# Redesigning a nanobody against a ketosteroid isomerase-like protein, one trial at a time

The target was the ketosteroid isomerase-like protein from Sphingomonas (possibly one domain of it): MLKLIAFTSLLAATGSAAAAAPADEAAKAIATTLDKFNAGDVQAFIDAHTADAVITDEFAPYLWSGEGSVKRWLDDYAKDAAARKIENGRVLHGRQTQASSFGERAYVVLPTTYCMTEAGIPKAGEGHMTFVMTQAAGSWKIAGWTYSAPSPTAYTSKQGKCGKAK

The starting binder was a nanobody, numbered sequentially along its chain: EVQLVESGGGLVQAGGSLRLFCAASGFSLNYLMMAWLRQAPGKRREWVALIGLSGSKEYADSVKDRFTISRDNAKNTVSLQMNSLKPEDTAIYFCARISFNNKHLWGQGTQVTVSS

Predicted structure:
Amino acid sequence: MLKLIAFTSLLAATGSAAAAAPADEAAKAIATTLDKFNAGDVQAFIDAHTADAVITDEFAPYLWSGEGSVKRWLDDYAKDAAARKIENGRVLHGRQTQASSFGERAYVVLPTTYCMTEAGIPKAGEGHMTFVMTQAAGSWKIAGWTYSAPSPTAYTSKQGKCGKAK
Amino acid sequence: EVQLVESGGGLVQAGGSLRLFCAASGFSLNYLMMAWLRQAPGKRREWVALIGLSGSKEYADSVKDRFTISRDNAKNTVSLQMNSLKPEDTAIYFCARISFNNKHLWGQGTQVTVSS
């Protein structure tokens, strides 16, 4: 049937090798967003998401969805950090291990190291973040993400991935 | 340049009320989590009230139903209404900007003394 051939040809044209691939552009947007988070730029972090982004994370309540979800996650993240005496939290990130796109969606996976001190003890958590991106008004926004890692463990190396302990 | 300044403390009789104010300068309170903490003589600093980015409010059990945190973004202030005050509420009260990366900004504090 001509539909399969025509559909395949049209989709191939959207992935031109002469321009940055859409999934690579989405991954760059993610990296920028994590850098803004690490810098404490709350406004830029919020603005990088859709209004109703879906977030799953390792601390209660584990799932944030619906309008205002990112603000509620930020509130709960800060509250969890205060209760556990977590300081200097930051997300180191590597190159994406998967990045693919379909239409106005992208799926991106990147390795992460969450670095922090907990009650004065330097800790690190190795993991991954998985992002679903959506393209709106010419820019990529985060429609959702999942943080996947075991609980952070103590370390004493000043030259580990997290750098010097403070 | 960037600072928080608390005001409104003083001496009050048990059962009375006070309203504390926290003025921010050099930055906007929009998109920030703000808190009130207190430190009684010889004790560690403890949290009292918190207002989140979503507008959610939380209180320590010891002050719940007696204290109310509020934010006025137009005036760039946070306030703490304290009712039915008890001698154990005697402390220096601090306003704080709570960073989600846990680098907090503190004010100088304002003394609240509740006499029996």
């Amino acid at each position: 049937m001509l539909k399969l051939i025509a559909f395949t040809s049209l989709l191939a044209a959207t992935g031109s090798a002469a321009a940055a691939a859409p999934a690579d552009e989405a991954a760059k947007a993610i990296a920028t967003t994590l850098d803004k988070f690490n810098a404490g730029d709350v406004q830029a972090f919020i603005d990088a998401h859709t209004a109703d982004a879906v977030i799953t994370d390792e601390f209660a309540p584990y799932l944030w969805s619906g309008e205002g979800s990112v603000k509620r996650w930020l509130d709960d993240y800060a509250k969890d950090a205060a209760a556990r005496k977590i300081e200097n939290g930051r997300v180191l990130h590597g190159r994406q291990t998967q990045a693919s796109s379909f239409g106005e969606r992208a799926y991106v996976v990147l390795p992460t190291t969450y670095c922090m001190t907990e009650a004065g003890i330097p800790k690190a958590g190795e993991g991954h973040m998985t992002f679903v991106m959506t393209q709106a008004a010419g820019s990529w926004k985060i429609a959702g993400w999942t943080y996947s890692a075991p609980s952070p463990t103590a370390y004493t190396s000043k030259q580990g991935k997290c750098g010097k302990a403070k | 340049e960037v600072q928080l300044v608390e005001s409104g403390g003083g001496l009050v009789q048990a059962g009375g009320s006070l309203r504390l104010f926290c003025a921010a300068s050099g930055f906007s309170l929009n998109y920030l989590m703000m808190a009130w903490l207190r430190q009684a003589p010889g004790k560690r600093r403890e949290w009292v009230a918190l207002i989140g980015l979503s507008g959610s409010k939380e209180y320590a059990d010891s002050v719940k139903d007696r204290f109310t945190i509020s934010r006025d973004n137009a005036k760039n202030t946070v306030s703490l209404q304290m009712n039915s005050l008890k001698p154990e509420d005697t402390a220096i009260y601090f306003c704080a900007r709570i960073s989600f990366n846990n680098k907090h900004l503190w004010g100088q504090g304002t003394q609240v003394t509740v006499s029996s």

Nobody measured binding here; the structures and the effects described below all came out of a structure prediction model.

## Ser54 to Thr

Each trial compared a variant with the incumbent, meaning the best design so far, which here was the starting design. Ser54 sat in the binder's CDR2 loop, against a target helix. Its backbone and its side chain each hydrogen-bonded to the target's Asp75. The replacement, threonine, kept the hydroxyl group and added a methyl.

The outcome of Ser54 to Thr was a predicted loss of binding to the target, so the incumbent kept its serine. The model did not place the variant with confidence, so its contacts could not be read. The extra bulk may have fitted poorly.

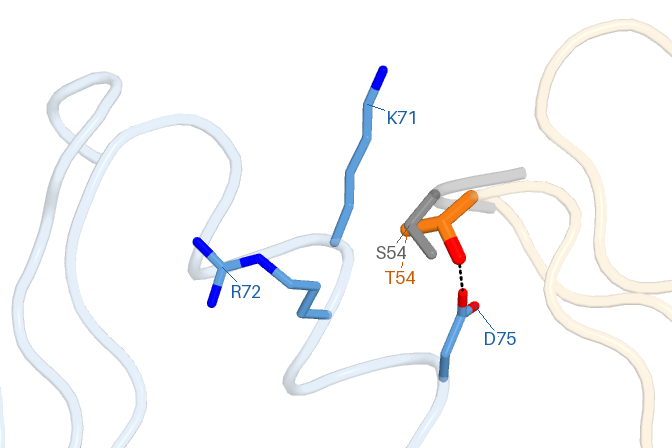
Ser54 to Thr in close-up, with the old side chain gray, the new one orange, and target residues Lys71, Arg72 and Asp75 blue. Only one of the repeated predictions is pictured each time, with dashes for its possible hydrogen bonds; the text counts only contacts that most of the models share.

## Tyr31 to Leu with Gly52 to Ala

This trial made two replacements at once. Tyr31, in the binder's CDR1, packed against Gln43 and Lys71 of the target. Gly52, in CDR2, made only slight contact with the target's Asp75. Leucine removed an aromatic ring and a hydroxyl at the first position, and alanine added a methyl at the second.

The paired substitution was predicted to reduce affinity for the target, and the incumbent stood. No reliable pose came back for the variant, so the contacts offered no explanation. Because the two changes were made together, neither could be blamed on its own.

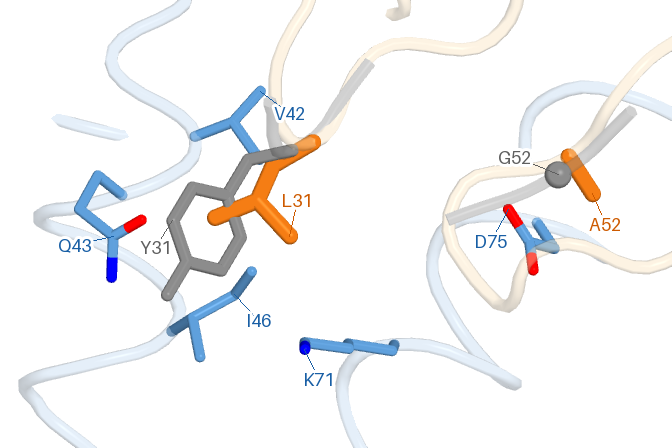
Tyr31 to Leu and Gly52 to Ala, shown with target residues Val42, Gln43, Ile46, Lys71 and Asp75.

## Phe100 to Ile

Phe100 lay in the binder's CDR3 and packed into a nonpolar patch formed by the target's Phe37, Val42, Leu74 and Tyr77. Isoleucine is also greasy, but it is smaller and has no aromatic ring.

The predicted effect of Phe100 to Ile was favorable for binding, and Ile100 was carried forward. The new side chain packed on the same four target residues. Nearby, the binder's Asn101 lost its hydrogen bond to the backbone of the target's Asn38. The contacts therefore did not explain the gain, although they did show that the patch accepted a nonpolar side chain without a ring.

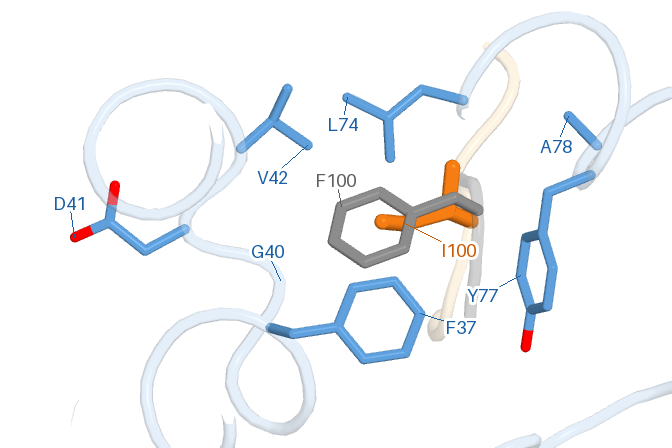
Phe100 to Ile beside the target's Phe37, Val42, Leu74 and Tyr77, with neighboring residues.

## Leu53 to Asp

Leu53, in the binder's CDR2, packed on the target's Val42, Lys71, Leu74 and Asp75, and its backbone hydrogen-bonded to Asp75. Aspartate replaced this nonpolar side chain with a shorter, negatively charged one.

In simulations of the complex, the Asp53 variant was predicted to bind far less favorably than the incumbent, which kept Leu53. The model gave no trustworthy placement of the new residue. A likely reason for the loss is that a charged group cannot replace greasy packing against residues such as the target's Leu74.

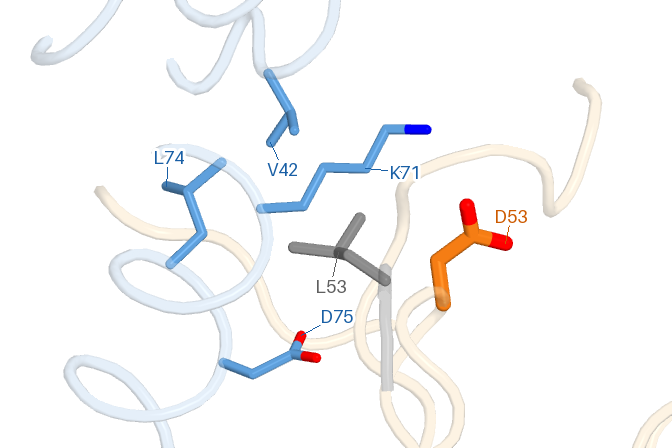
Leu53 to Asp, drawn with target residues Val42, Lys71, Leu74 and Asp75.

## Leu53 to Ile

The same CDR2 position was tried again, starting from the same leucine contacts: packing on the target's Val42, Lys71, Leu74 and Asp75, plus the backbone hydrogen bond to Asp75. Isoleucine has the same number of carbons as leucine, but branches closer to the backbone.

Within the binder, the Leu53 to Ile change was predicted to increase affinity for the target, and Ile53 joined the incumbent. It packed on the target's Lys71 and Leu74 and kept the backbone hydrogen bond to Asp75, while the packing on Val42 and Asp75 dropped away. A shorter list of contacts does not account for a gain, so the cause stayed open.

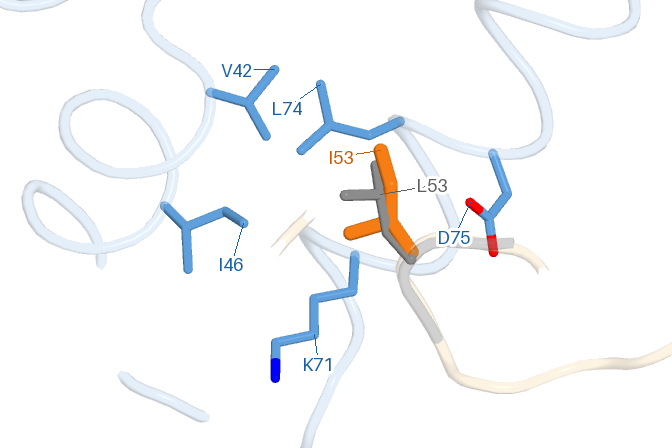
Leu53 to Ile, with the target's Val42, Ile46, Lys71, Leu74 and Asp75 around it.

## Ile53 to Lys

Ile53 now packed on the target's Lys71 and Leu74, with its backbone still hydrogen-bonded to Asp75. Lysine brought a long side chain with a positive charge at its end.

With Lys53 in place, predicted binding was far weaker than for the incumbent, so Ile53 stayed. The variant's pose was too uncertain to interpret. As with aspartate, the probable problem was a charge where the binder had offered a nonpolar surface.

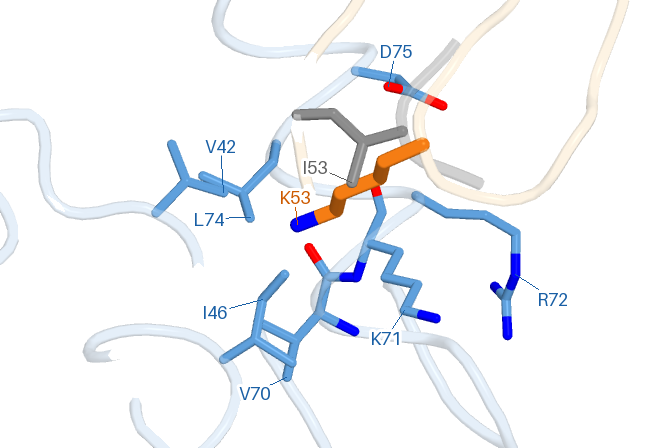
Ile53 to Lys, the variant laid onto the earlier design's pose, near target residues Lys71, Leu74 and Asp75.

## Ser54 to Arg with Ile100 to Leu

Two CDR loops changed together. In CDR2, Ser54 packed on the target's Lys71 and Arg72 and hydrogen-bonded to Asp75 through both backbone and side chain. In CDR3, Ile100 packed on the target's Phe37, Val42, Leu74 and Tyr77. Arginine was large and positively charged, while leucine kept the nonpolar character of isoleucine.

The outcome of this pair was a large predicted loss of binding to the target, and neither replacement was kept. Without a dependable pose, the contacts could not say which change did the harm.

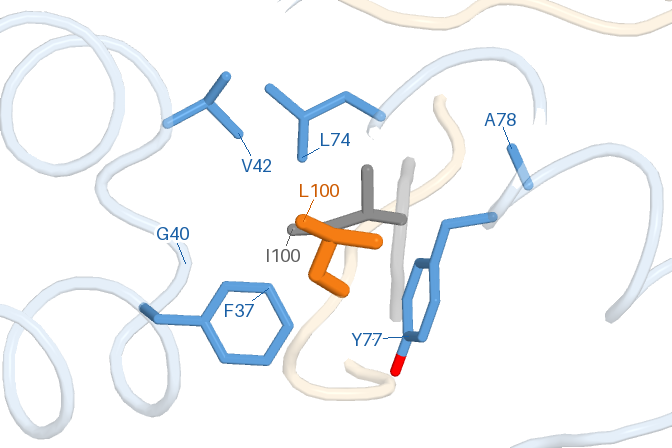
The Ile100 to Leu half of the pair, shown with the target's Phe37, Val42, Leu74 and Tyr77.

## Tyr31 to Leu with Asn102 to Gln

Tyr31 in CDR1 packed on the target's Gln43, Ile46 and Lys71. Asn102 in CDR3 used its side chain to hydrogen-bond to the backbone of the target's Ile86. Leucine was tried again at 31, and glutamine, a longer residue with the same amide group, at 102.

This double substitution was predicted to enhance affinity for the target, and both replacements were carried forward. Leu31 packed on the target's Val42, Gln43 and Ile46. Gln102 only grazed Glu87 and Asn88. Elsewhere, the binder's Leu50 gained packing on Lys79, Ser56 a hydrogen bond to Asp75, and Ile98 packing on Ala78, while Ile53 lost its packing on Lys71 and Ser54 its packing on Arg72. Leucine's nonpolar fit beside Val42 and Ile46 may have helped, but the pair was not separated.

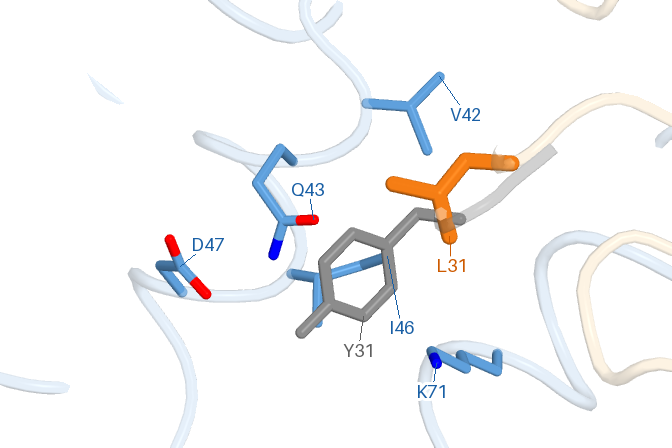
The Tyr31 to Leu half of the pair, with the target's Val42, Gln43, Ile46 and Lys71.

## His104 to Ile

His104, near the end of the binder's CDR3, hydrogen-bonded through its side chain to the backbone of the target's Ile86 and packed on Glu87. Isoleucine could not make that hydrogen bond.

The predicted effect of His104 to Ile was favorable for binding, and Ile104 was kept. Yet the new residue held no lasting contact with the target. The binder's Ile100 gained packing on Leu74 but lost a backbone hydrogen bond to Tyr77, and Leu50 lost its packing on Lys79. These contacts do not explain the improvement.

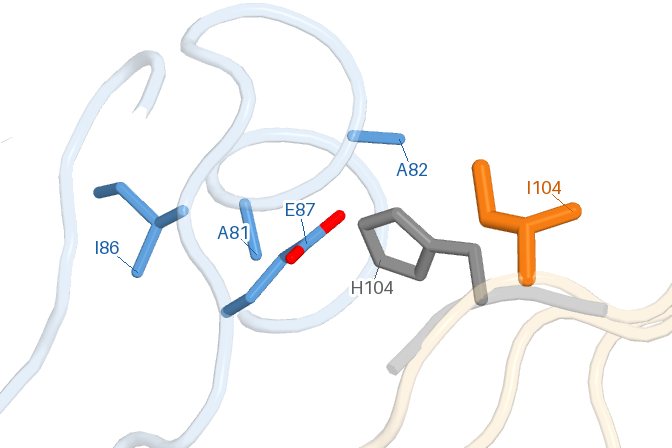
His104 to Ile, shown near target residues Ile86 and Glu87.

## Leu31 to Tyr with Asn101 to Thr

Leu31 packed on the target's Val42, Gln43 and Ile46. Asn101, in CDR3, packed on Phe37, Tyr77 and Gly89, and its side chain hydrogen-bonded to Tyr77 and to the backbone of Gly89. This trial restored tyrosine at 31 and put the smaller threonine at 101.

In simulations of the complex, the double variant was predicted to bind less favorably than the incumbent, which was left unchanged. Tyr31 packed on the same three target residues as leucine had. Thr101 merely brushed its surroundings and lost both hydrogen bonds. That loss, consistent with the missing amide group, may have contributed, though the pair cannot assign the blame.

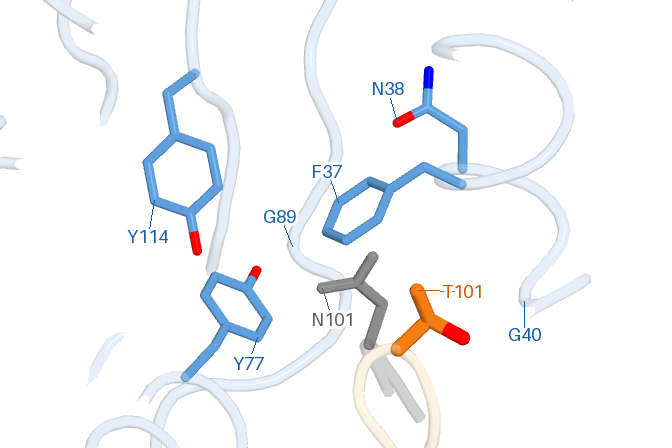
The Asn101 to Thr half of the pair, with the target's Phe37, Tyr77 and Gly89 among the residues drawn.

## Ser54 to Arg

Arginine returned to position 54, this time alone. Ser54 packed on the target's Lys71 and hydrogen-bonded to Asp75 through both backbone and side chain.

Within the binder, this change was predicted to decrease affinity for the target by a large margin, and Ser54 remained. Arg54 packed on Lys71 and Arg72, kept the backbone hydrogen bond and formed a salt bridge with Asp75, but its positive charge also came close to that of Arg72. Several contacts appeared elsewhere, so the contact list alone would not have foretold such a loss. Size may matter here, since the smaller threonine had also fared worse than serine.

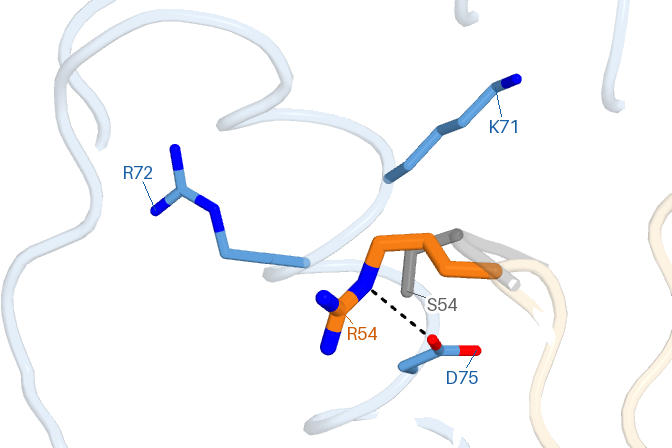
Ser54 to Arg, with target residues Lys71, Arg72 and Asp75.

## Leu31 to Tyr with Ser54 to Thr

Leu31 again packed on the target's Val42, Gln43 and Ile46, while Ser54 packed on Lys71 and hydrogen-bonded twice to Asp75. Tyrosine and threonine replaced them together.

With both in place, predicted binding was far weaker than for the incumbent, and neither was adopted. Tyr31 kept leucine's packing and added a hydrogen bond to Gln43. Thr54 kept serine's hydrogen bonds and packed on Lys71, Arg72 and Asp75. The contacts did not explain the loss.

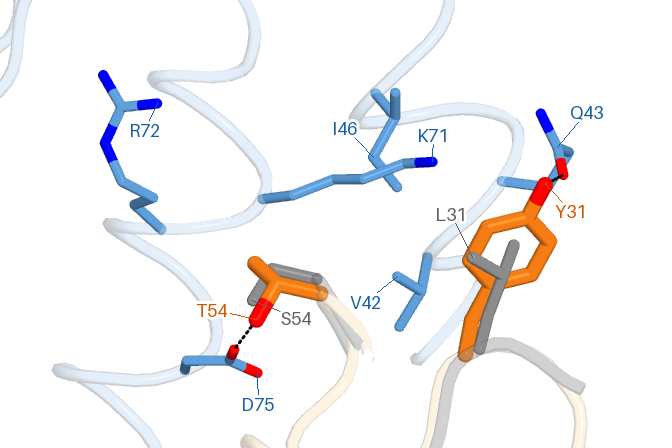
Leu31 to Tyr and Ser54 to Thr, with the target's Val42, Gln43, Ile46, Lys71, Arg72 and Asp75.

## Gly52 to Arg with Ile53 to Lys

Gly52 only skimmed the target's Asp75. Ile53 packed on Leu74, and its backbone hydrogen-bonded to Asp75. The replacements put two positive charges side by side in CDR2.

The outcome of the pair was a large predicted loss of binding to the target, and the incumbent held. Arg52 formed a salt bridge with Asp75 but sat near the like charge of Lys71, and Lys53 made no stable contact. The whole pose shifted, and the binder's Leu31 lost its packing on Val42, Gln43 and Ile46. The lost nonpolar packing probably outweighed the new salt bridge.

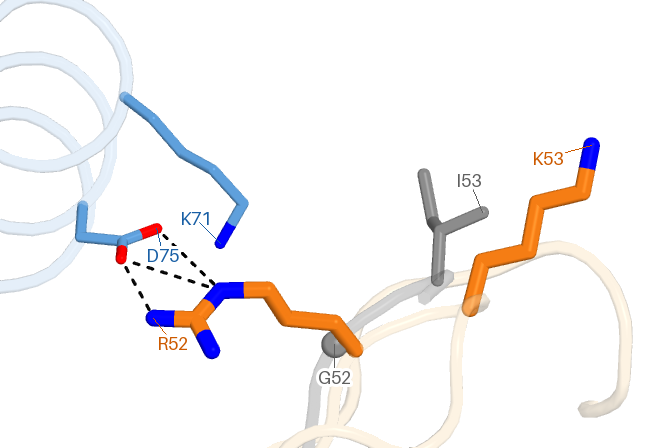
Gly52 to Arg and Ile53 to Lys, the old binder laid onto the new pose, with target residues Lys71 and Asp75.

## Ser54 to Thr, in the newer incumbent

Threonine was tried alone once more, now in a changed binder. Ser54 still packed on the target's Lys71 and hydrogen-bonded to Asp75 through backbone and side chain.

The substitution was again predicted to reduce affinity for the target, and serine stayed. Thr54 kept both hydrogen bonds and packed on Lys71, Arg72 and Asp75, so the contacts did not reveal the cost. A poor fit for the added methyl remained a possible reason.

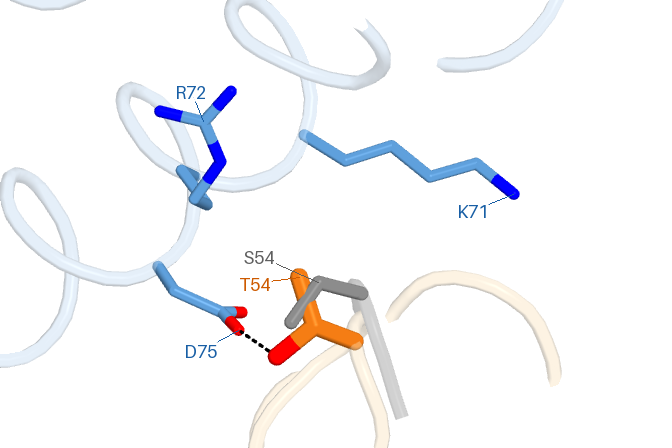
Ser54 to Thr in the newer incumbent, beside the target's Lys71, Arg72 and Asp75.

## Ile100 to Val

Ile100 packed on the target's Phe37, Val42, Leu74 and Tyr77. Valine is one carbon smaller, and just as nonpolar.

The predicted effect of Ile100 to Val was unfavorable for binding, and isoleucine was retained. Val100 still packed on Phe37 and Tyr77 but no longer on Val42 or Leu74, probably because it was too small to fill the patch.

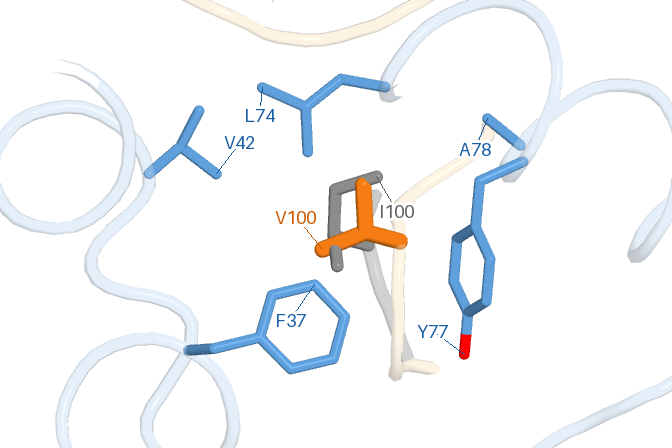
Ile100 to Val against the target's Phe37, Val42, Leu74 and Tyr77.

## The best design

The overall best was the incumbent left standing after the valine trial. It differed from the start by Tyr31 to Leu, Leu53 to Ile, Phe100 to Ile, Asn102 to Gln and His104 to Ile, and its predicted binding was far stronger than that of the starting design.

The best design overall: EVQLVESGGGLVQAGGSLRLFCAASGFSLNLLMMAWLRQAPGKRREWVALIGISGSKEYADSVKDRFTISRDNAKNTVSLQMNSLKPEDTAIYFCARISINQKILWGQGTQVTVSS

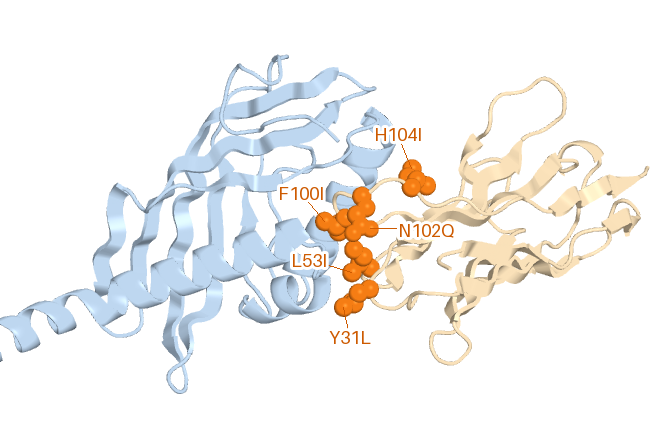
The whole final complex, target pale blue and binder pale orange, with side chains that differ from the start as orange spheres.

## What this target wants from a binder

The predictions favored a nonpolar core flanked by polar contacts. At position 100, a mid-sized greasy side chain did best against the target's Phe37, Val42, Leu74 and Tyr77: isoleucine was predicted to beat both phenylalanine and valine, while leucine was tried only alongside a harmful arginine and remained unjudged. Position 53 also called for a nonpolar residue, with isoleucine ahead of leucine, and both charged residues tried there came with large predicted losses.

Position 54 favored a small serine bonded to the target's Asp75. Threonine and arginine each did worse alone in the predictions, even when the hydrogen bonds or a salt bridge with Asp75 were present. Extra contacts were no guarantee of a better design.

At position 31, leucine beside Val42, Gln43 and Ile46 looked preferable to tyrosine. Returning to tyrosine together with Thr54 was predicted to cost more than Thr54 alone, but position 31 was never tested by itself. Asn101, with its hydrogen bonds to Tyr77 and Gly89, seemed worth keeping, and glycine at 52 worth leaving alone, though both were altered only in pairs. Isoleucine at 104 was favored for reasons the contacts did not show, and glutamine at 102 was supported only as part of a pair.

Some partners were never varied: Met33 packed on Asp75, Ala78 and Lys79, Glu58 formed a salt bridge with Lys79, Ile98 packed on Ala78, and Lys103 packed on Glu87. Keeping them was the cautious choice, not a tested one. Above all, the predictions advised against placing charge at position 53 or bulk at position 54.